An antibody Fv against a bacterial DUF4911 domain-containing protein

The surface covered by this antibody is made of β-strands, the helices beside them and short connecting loops. It belongs to a bacterial DUF4911 domain-containing protein, possibly one domain of a longer chain, and mixes aromatic, polar and charged side chains with exposed backbone. All structures and binding effects here are computed, and none comes from experiment.

Target sequence: MRMDTITYRGIVDGSQIGYLNSIIDSYDGIAAVRTMDGPAGVIELWIAPEFEELVNTIIRDIADEIGLQSYYKASSRLSD

Starting Fv sequences: VH: EVQLQESGPSLVKPSQTLSLTCSVTGDSRKSGLINWIRKFPGNKLEYMGYITYGGSTSYSPSLKSRISITRDTSKNQHYLQLNSVTSEDTATYYCASLRAPLDDYENYWGQGTTLTVSS VL: DIVMTQSHKFMSTSVGHRVSITCKASQDLDGAFAWYQQKPGQSPKLLIYWIEKRHTGVPDRFTGSGSGTDFTLTISNVQSEDLADYFCQQFLGYVYTFGGGTKLEIK

Computed backbone of the complex, before any changes:
């Protein structure tokens, strides 16, 4: 069975993507951060369904540090 | 409550540099994700670009060669420069805090300042 | 760039009537769509975001609808104070774009 994830799309400060990734990775297995356009700060979060609310809480808590411009649930991945 | 105010000259000659300031007051928020938007005399709106709290910028492709957005966090001010202006740059210029986190859309606009490019 | 097209530059109606303003995007927006109202001498005011959510203080006679690339702002029971320019906007990418605007006139 293919692993199911929920996709969120966001735009952040590109210089802070590494910081965002380190924060998400510290929670072992809750989500993966994918960089779609590094200079533009375009990212996706591929979130394990049971952790959707936790990940969204984390994003809200660090929004200022990562320069969050947008963040929303997407119907499909940009890489589709 | 966040308040934004644009300031700068009302008249600039062709080929010169347009320089505008956005002053942010009324909110203790630390994130200064500030956008610049302009409205042309024909009522069209054009998104110009933004600067983040960390100083990263993104510009509209049509303006990328001429635009610079900078900031001074100690003064809570943000600056727009547009080089080599022509009469096509005549517009009302707005700074705005536009952010769409999750299901929200933070949306604060300055009052706008009209700048004319005329020889 | 994502092109936002409002096919009607002008629309005219009367107090108490219903009017619908349309906007078409050049690609699917995943719901990252908003409507703005701009009255003469004022800054743009957010009306609707995420296609159908009314911003705080916006009367319920303003409703947004649509999906994918086609979006509609419906104003029911039009009031004289609804005289304004109406703009659609996408906020899917890092560079936002706006529609050309529709000027609503109240006769």
């Amino acid at each position: 069975m293919r692993m199911d994830t929920i996709t969120y799309r966001g735009i952040v400060d590109g210089s802070q993507i590494g910081y965002l990734n380190s924060i998400i990775d510290s929670y072992d297995g809750i989500a993966a951060v994918r960089t779609m356009d590094g200079p533009a700060g375009v990212i996706e979060l591929w979130i394990a369904p049971e952790f959707e609310e936790l990940v969204n809480t984390i994003i809200r808590d660090i929004a200022d540090e990562i320069g969050l411009q947008s963040y929303y649930k997407a119907s499909s991945r940009l890489s589709d | 409550e966040v308040q934004l105010q644009e300031s700068g000259p009302s008249l600039v000659k062709p080929s010169q540099t347009l320089s505008l300031t956005c002053s942010v007051t009324g909110d203790s928020r630390k994130s200064g994700l500030i956008n610049w938007i302009r409205k042309f005399p024909g009522n069209k709106l054009e998104y110009m670009g933004y600067i983040t709290y960390g100083g990263s910028t993104s510009y509209s492709p049509s303006l990328k060669s001429r635009i610079s957005i900078t900031r001074d966090t100690s003064k809570n001010q943000h600056y727009l420069q547009l080089n080599s202006v022509t009469s096509e740059d005549t517009a009302t210029y707005y700074c705005a805090s536009l952010r769409a986190p999750l299901d929200d859309y933070e949306n604060y606009w300055g009052q706008g300042t009209t700048l004319t490019v005329s020889s | 760039d994502i092109v936002m097209t409002q096919s009607h530059k002008f629309m005219s109606t009367s107090v108490g009537h219903r009017v619908s303003i349309t906007c078409k995007a050049s690609q699917d927006l995943d719901g990252a769509f908003a409507w703005y109202q701009q009255k003469p001498g004022q800054s743009p005011k957010l009306l609707i975001y995420w296609i159908e959510k009314r911003h705080t203080g916006v009367p319920d006679r303003f409703t947004g609808s649509g999906s994918g690339t086609d979006f509609t702002l419906t104003i029911s029971n039009v009031q004289s104070e609804d005289l304004a320019d109406y703009f659609c906007q996408q906020f899917l990418g890092y560079v936002y774009t706006f529609g050309g605007g529709t000027k609503l006139e109240i006769k």

Numbering runs sequentially along each chain and follows no antibody scheme. Binder residues are marked heavy-chain or light-chain, and all others belong to the target. Each candidate is compared with the parent, the best design up to that point.

1. With heavy-chain L102I, the binder is expected to bind about as tightly as the parent. This CDR-H3 leucine rests against Tyr8, Asn56, Arg60 and Tyr71 and shares a backbone hydrogen bond with Tyr71. Isoleucine, the same size but differently branched, keeps everything except the Tyr8 contact, which therefore seems dispensable. The parent is retained.

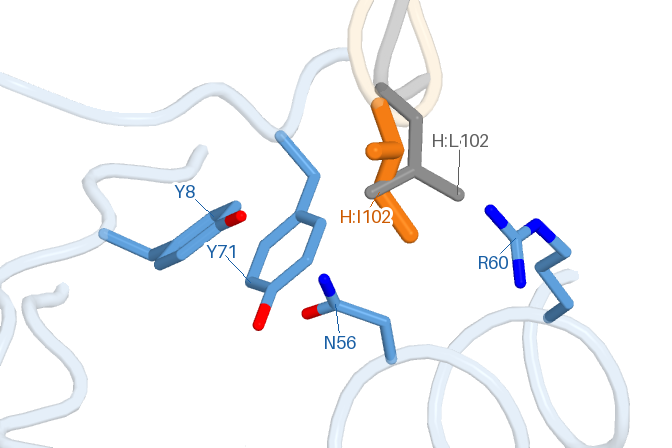
Heavy-chain L102I beside Tyr8, Asn56, Arg60 and Tyr71, with the old side chain gray, the new one orange and target residues blue. These views use one predicted model apiece and draw its polar contacts as dashes; some don't hold up in repeat predictions, and the text doesn't count them.

2. When heavy-chain S31A is introduced, the predicted complex is essentially no different in strength. The CDR-H1 serine only grazes Asp64, and alanine has no lasting target contact, so the hydroxyl probably contributes little. Neighboring contacts reshuffle, with heavy-chain Gly54 replacing heavy-chain Ser56 as a hydrogen-bond partner of Asp13. The serine stays.

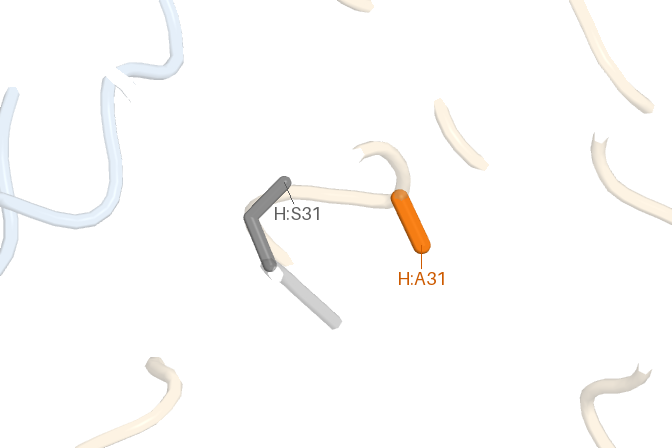
Heavy-chain S31A, with the old binder superimposed on the new pose and no target residue near enough to draw.

3. For light-chain Y96K, the model expects binding to hold. The CDR-L3 tyrosine lies against Gln69, whereas the flexible lysine hardly reaches it. The ring's contact appears to matter little in this parent, but lysine offers no advantage and is not adopted.

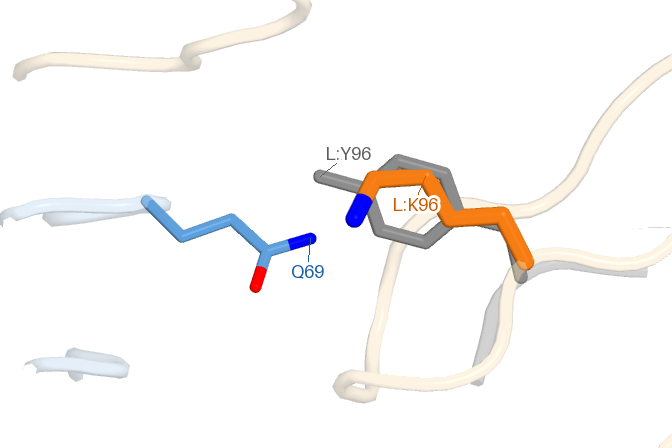
Light-chain Y96K next to Gln69.

4. Heavy-chain G54R is predicted to improve binding. Glycine at this CDR-H2 position merely brushes Asp13. Arginine extends to Gln16 and Glu65, packing against both and forming a salt bridge with Glu65, while heavy-chain Arg99 gains a contact with Leu68. The benefit plausibly comes from a long side chain reaching helical surface that glycine leaves uncovered. This candidate becomes the parent.

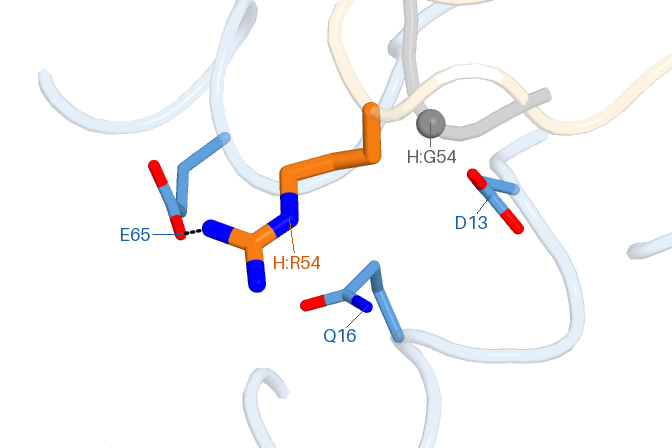
Heavy-chain G54R with Asp13, Gln16 and Glu65.

5. With light-chain L92F, the binder is expected to bind more tightly. The CDR-L3 leucine makes only glancing contact with Ile11 and Tyr72 in the parent, but phenylalanine settles against Arg9. An aromatic face suits arginine's long chain and flat, charged tip, which may explain the gain despite a lost hydrogen bond between heavy-chain Thr52 and Asp13. The mutation is carried forward.

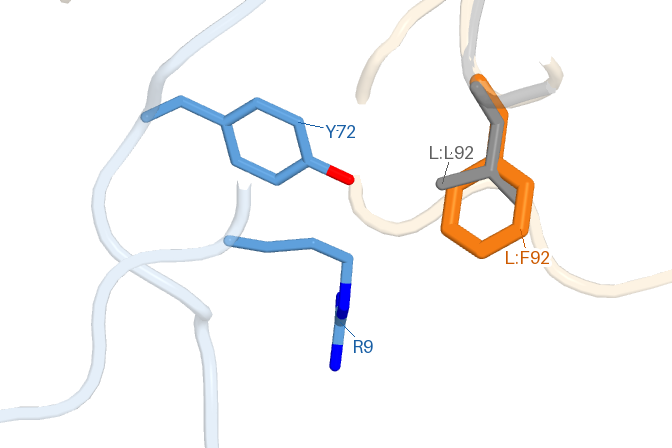
Light-chain L92F with Arg9 and Tyr72.

6. When heavy-chain S56I is introduced, the modelled complex is weaker. The CDR-H2 serine donates a hydrogen bond to Asp13, whereas isoleucine can only press a nonpolar group against it. Heavy-chain Arg54 also loses Glu65, and heavy-chain Tyr53 loses Asp64. A branched hydrocarbon may be a poor neighbor for the carboxylate and may disturb the loop. The parent stands.

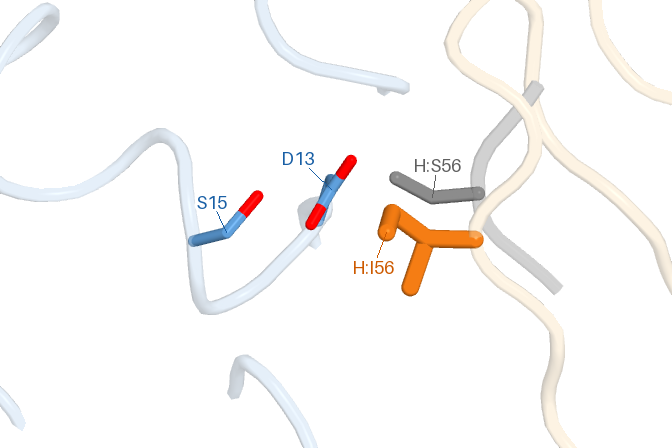
Heavy-chain S56I near Asp13 and Ser15.

7. For heavy-chain R99L, the model expects binding to fall steeply. This CDR-H3 arginine forms a salt bridge with Asp64 and lies against Leu68 and Gln69. Leucine keeps only the Gln69 contact. The binder shifts on the target, and several other contacts disappear, including the salt bridge from heavy-chain Arg54 to Glu65. Arginine's charge and reach apparently anchor the pose, and it is kept.

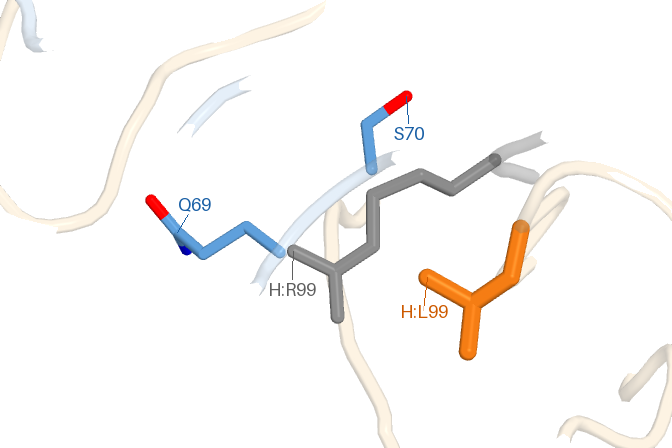
Heavy-chain R99L near Gln69 and Ser70, with the old binder superimposed on the new pose.

8. Light-chain W50Y worsens predicted binding. The CDR-L2 tryptophan packs against Tyr72, and tyrosine does too, adding a hydrogen bond to the Tyr71 backbone. Further polar contacts appear, including a salt bridge from heavy-chain Asp103 to Arg60, but heavy-chain Leu102 loses its backbone bond with Tyr71. These additions may not repay a smaller ring and disrupted backbone pairing. Tryptophan remains.

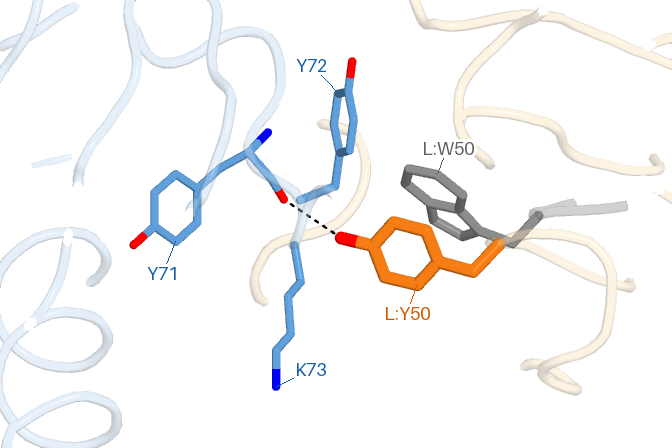
Light-chain W50Y alongside Tyr71, Tyr72 and Lys73.

9. With heavy-chain S56K, the binder is expected to bind much as the parent does. Like isoleucine, lysine trades the serine's hydrogen bond for packing against Asp13, so losing that bond cannot alone explain the isoleucine result. Lysine's flexibility and positive charge probably suit the acidic neighbor better, and the surrounding contacts survive. The parent is unchanged.

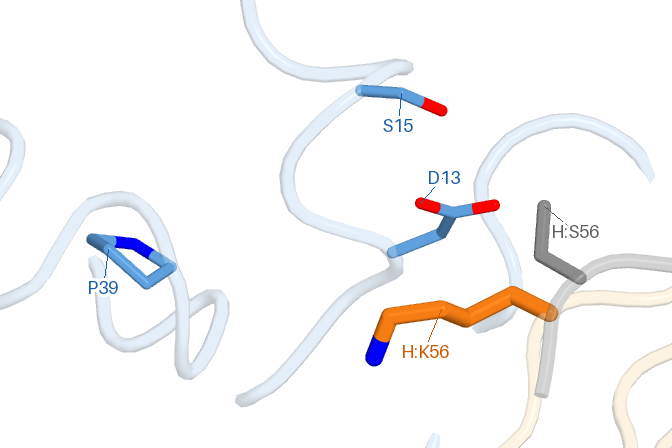
Heavy-chain S56K near Asp13, Ser15 and Pro39.

10. When light-chain D30F is introduced, the predicted complex is weaker. The CDR-L1 aspartate forms a salt bridge with Arg9, touches Tyr72 and hydrogen-bonds to both the backbone and side chain of Ser75. Phenylalanine only skims Arg9, Tyr72, Ser76 and Arg77. A polar network is thus exchanged for loose contact, the likely cause of the decline, and the mutation is dropped.

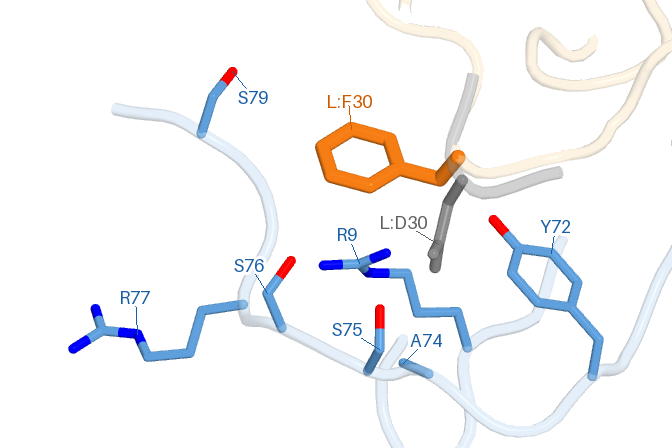
Light-chain D30F with Arg9, Tyr72, Ser75, Ser76 and Arg77.

11. For heavy-chain L33N, the model expects binding to rise. The CDR-H1 leucine simply leans on Gln69. Asparagine hydrogen-bonds to Gln69 and to the backbone of Gly67, against which it also packs. Heavy-chain Asn35 gains a bond to Gln69, and heavy-chain Thr52 recovers its bond to Asp13. A small amide seems to match this polar patch better than a hydrocarbon does. The gain comes even though heavy-chain Arg54 loses Glu65, suggesting that their salt bridge is not essential. This candidate is the new parent.

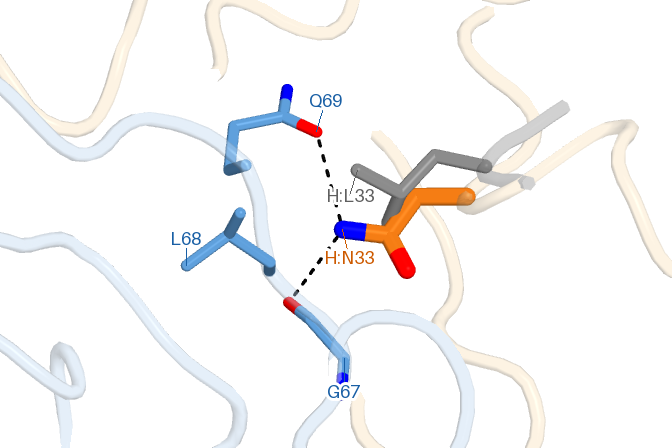
Heavy-chain L33N with Gly67, Leu68 and Gln69.

12. Light-chain G31D is predicted to worsen binding. The CDR-L1 glycine has no persistent target contact, and aspartate comes only loosely against Tyr72, Lys73 and Ser75. Heavy-chain Asp103 gains a salt bridge with Arg60, but heavy-chain Ala100 and Leu102 both lose their backbone bonds to Tyr71. As with light-chain W50Y, the decline may reflect disturbed pairing with that strand. Glycine is retained.

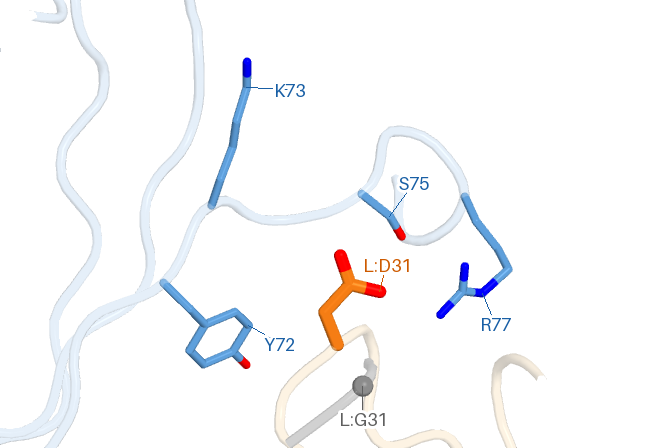
Light-chain G31D near Tyr72, Lys73, Ser75 and Arg77.

13. With heavy-chain A100R, the binder is expected to bind less tightly. The CDR-H3 alanine pairs its backbone with those of Gln69 and Tyr71 and touches Ser70. Arginine preserves all of this, and heavy-chain Asn33 even gains a bond to the Leu68 backbone, so the contacts do not explain the result. Accommodating a large, charged side chain with no new partner may carry a cost. Alanine stays.

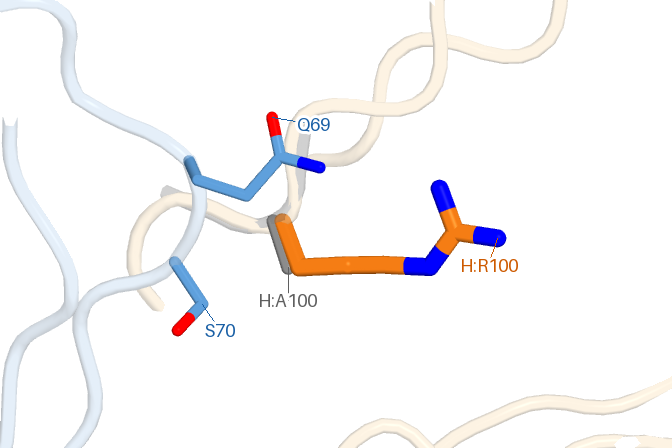
Heavy-chain A100R beside Gln69 and Ser70.

14. When heavy-chain L102V is introduced, the computed complex is weaker. Valine keeps leucine's packing and backbone bond with Tyr71 but loses Tyr8, Asn56 and Arg60. Isoleucine, tolerated in an earlier parent, gives up only Tyr8. The comparison suggests that this side chain must be long enough to reach the helix bearing Asn56 and Arg60. Leucine is kept.

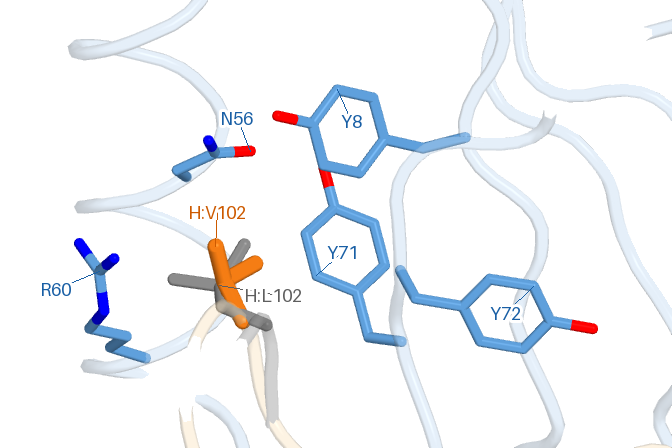
Heavy-chain L102V with Tyr8, Asn56, Arg60, Tyr71 and Tyr72.

15. For light-chain Y94R, the model expects binding to fall. The CDR-L3 tyrosine covers a nonpolar patch formed by Ile11, Ala40 and Val42. Arginine reaches the first two but misses Val42, and its charged chain is probably a poorer cover than a broad ring. Heavy-chain Arg54 regains its salt bridge with Glu65, which does not make up the difference. The parent is retained.

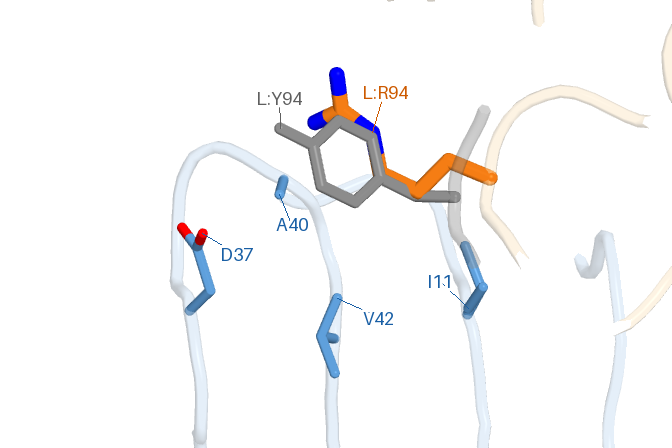
Light-chain Y94R with Ile11, Asp37, Ala40 and Val42.

16. Light-chain Y94M worsens predicted binding. Of the tyrosine's three partners, methionine keeps only Ala40. Light-chain Asp30 also loses its salt bridge with Arg9, although heavy-chain Arg54 recovers Glu65 and heavy-chain Lys30 touches Asp64. Since both a charged and a nonpolar replacement cover less of the patch, the ring's breadth seems to matter more than hydrophobicity alone. Tyrosine remains.

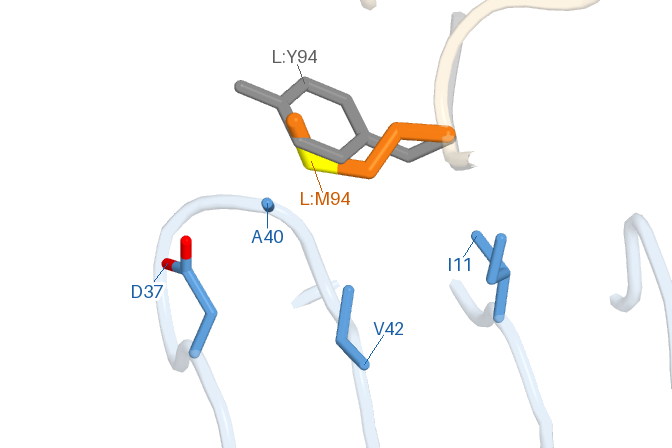
Light-chain Y94M with Ile11, Asp37, Ala40 and Val42.

The best design overall is candidate 11, which combines heavy-chain L33N/G54R with light-chain L92F. It is predicted to bind far better than the starting Fv, and its interface is modelled with confidence.

Final Fv sequences: VH: EVQLQESGPSLVKPSQTLSLTCSVTGDSRKSGNINWIRKFPGNKLEYMGYITYRGSTSYSPSLKSRISITRDTSKNQHYLQLNSVTSEDTATYYCASLRAPLDDYENYWGQGTTLTVSS VL: DIVMTQSHKFMSTSVGHRVSITCKASQDLDGAFAWYQQKPGQSPKLLIYWIEKRHTGVPDRFTGSGSGTDFTLTISNVQSEDLADYFCQQFFGYVYTFGGGTKLEIK

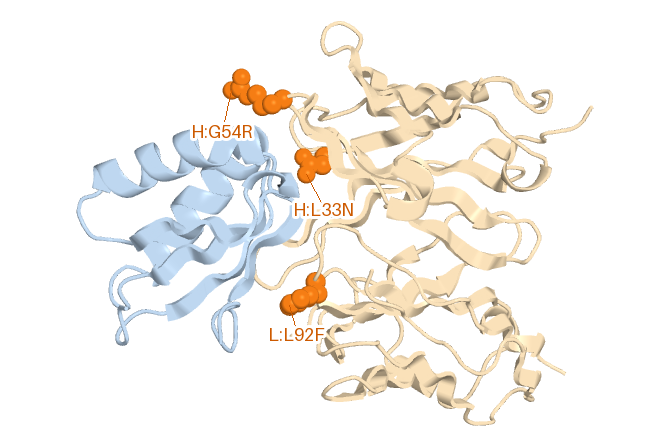
The whole final complex, with the target pale blue, the binder pale orange and the side chains that differ from the start as orange spheres.

The predictions favor a binder that pairs with the strand from Gln69 to Tyr71 through the backbone of heavy-chain residues 100 and 102, with a small alanine at the first and leucine or isoleucine at the second to reach Asn56 and Arg60. They favor two complementary charges, heavy-chain Arg99 against Asp64 and light-chain Asp30 against Arg9, and a small amide at heavy-chain 33 for Gly67 and Gln69. Heavy-chain 54 benefits from an arginine that reaches Gln16. Aromatic rings suit three light-chain positions: tryptophan at 50 on Tyr72, phenylalanine at 92 on Arg9, and tyrosine at 94 over Ile11, Ala40 and Val42.

Heavy-chain 31 and light-chain 96 appear more permissive, and heavy-chain 56 accepts serine or lysine beside Asp13, though isoleucine is disfavored. The predictions argue most strongly against replacing heavy-chain Arg99 with a hydrocarbon. They also disfavor removing the charge at light-chain 30, shrinking heavy-chain 102 or light-chain 50, giving up the ring at light-chain 94, adding charged bulk at heavy-chain 100 or light-chain 31, and gaining polar contacts at the expense of backbone pairing with Tyr71.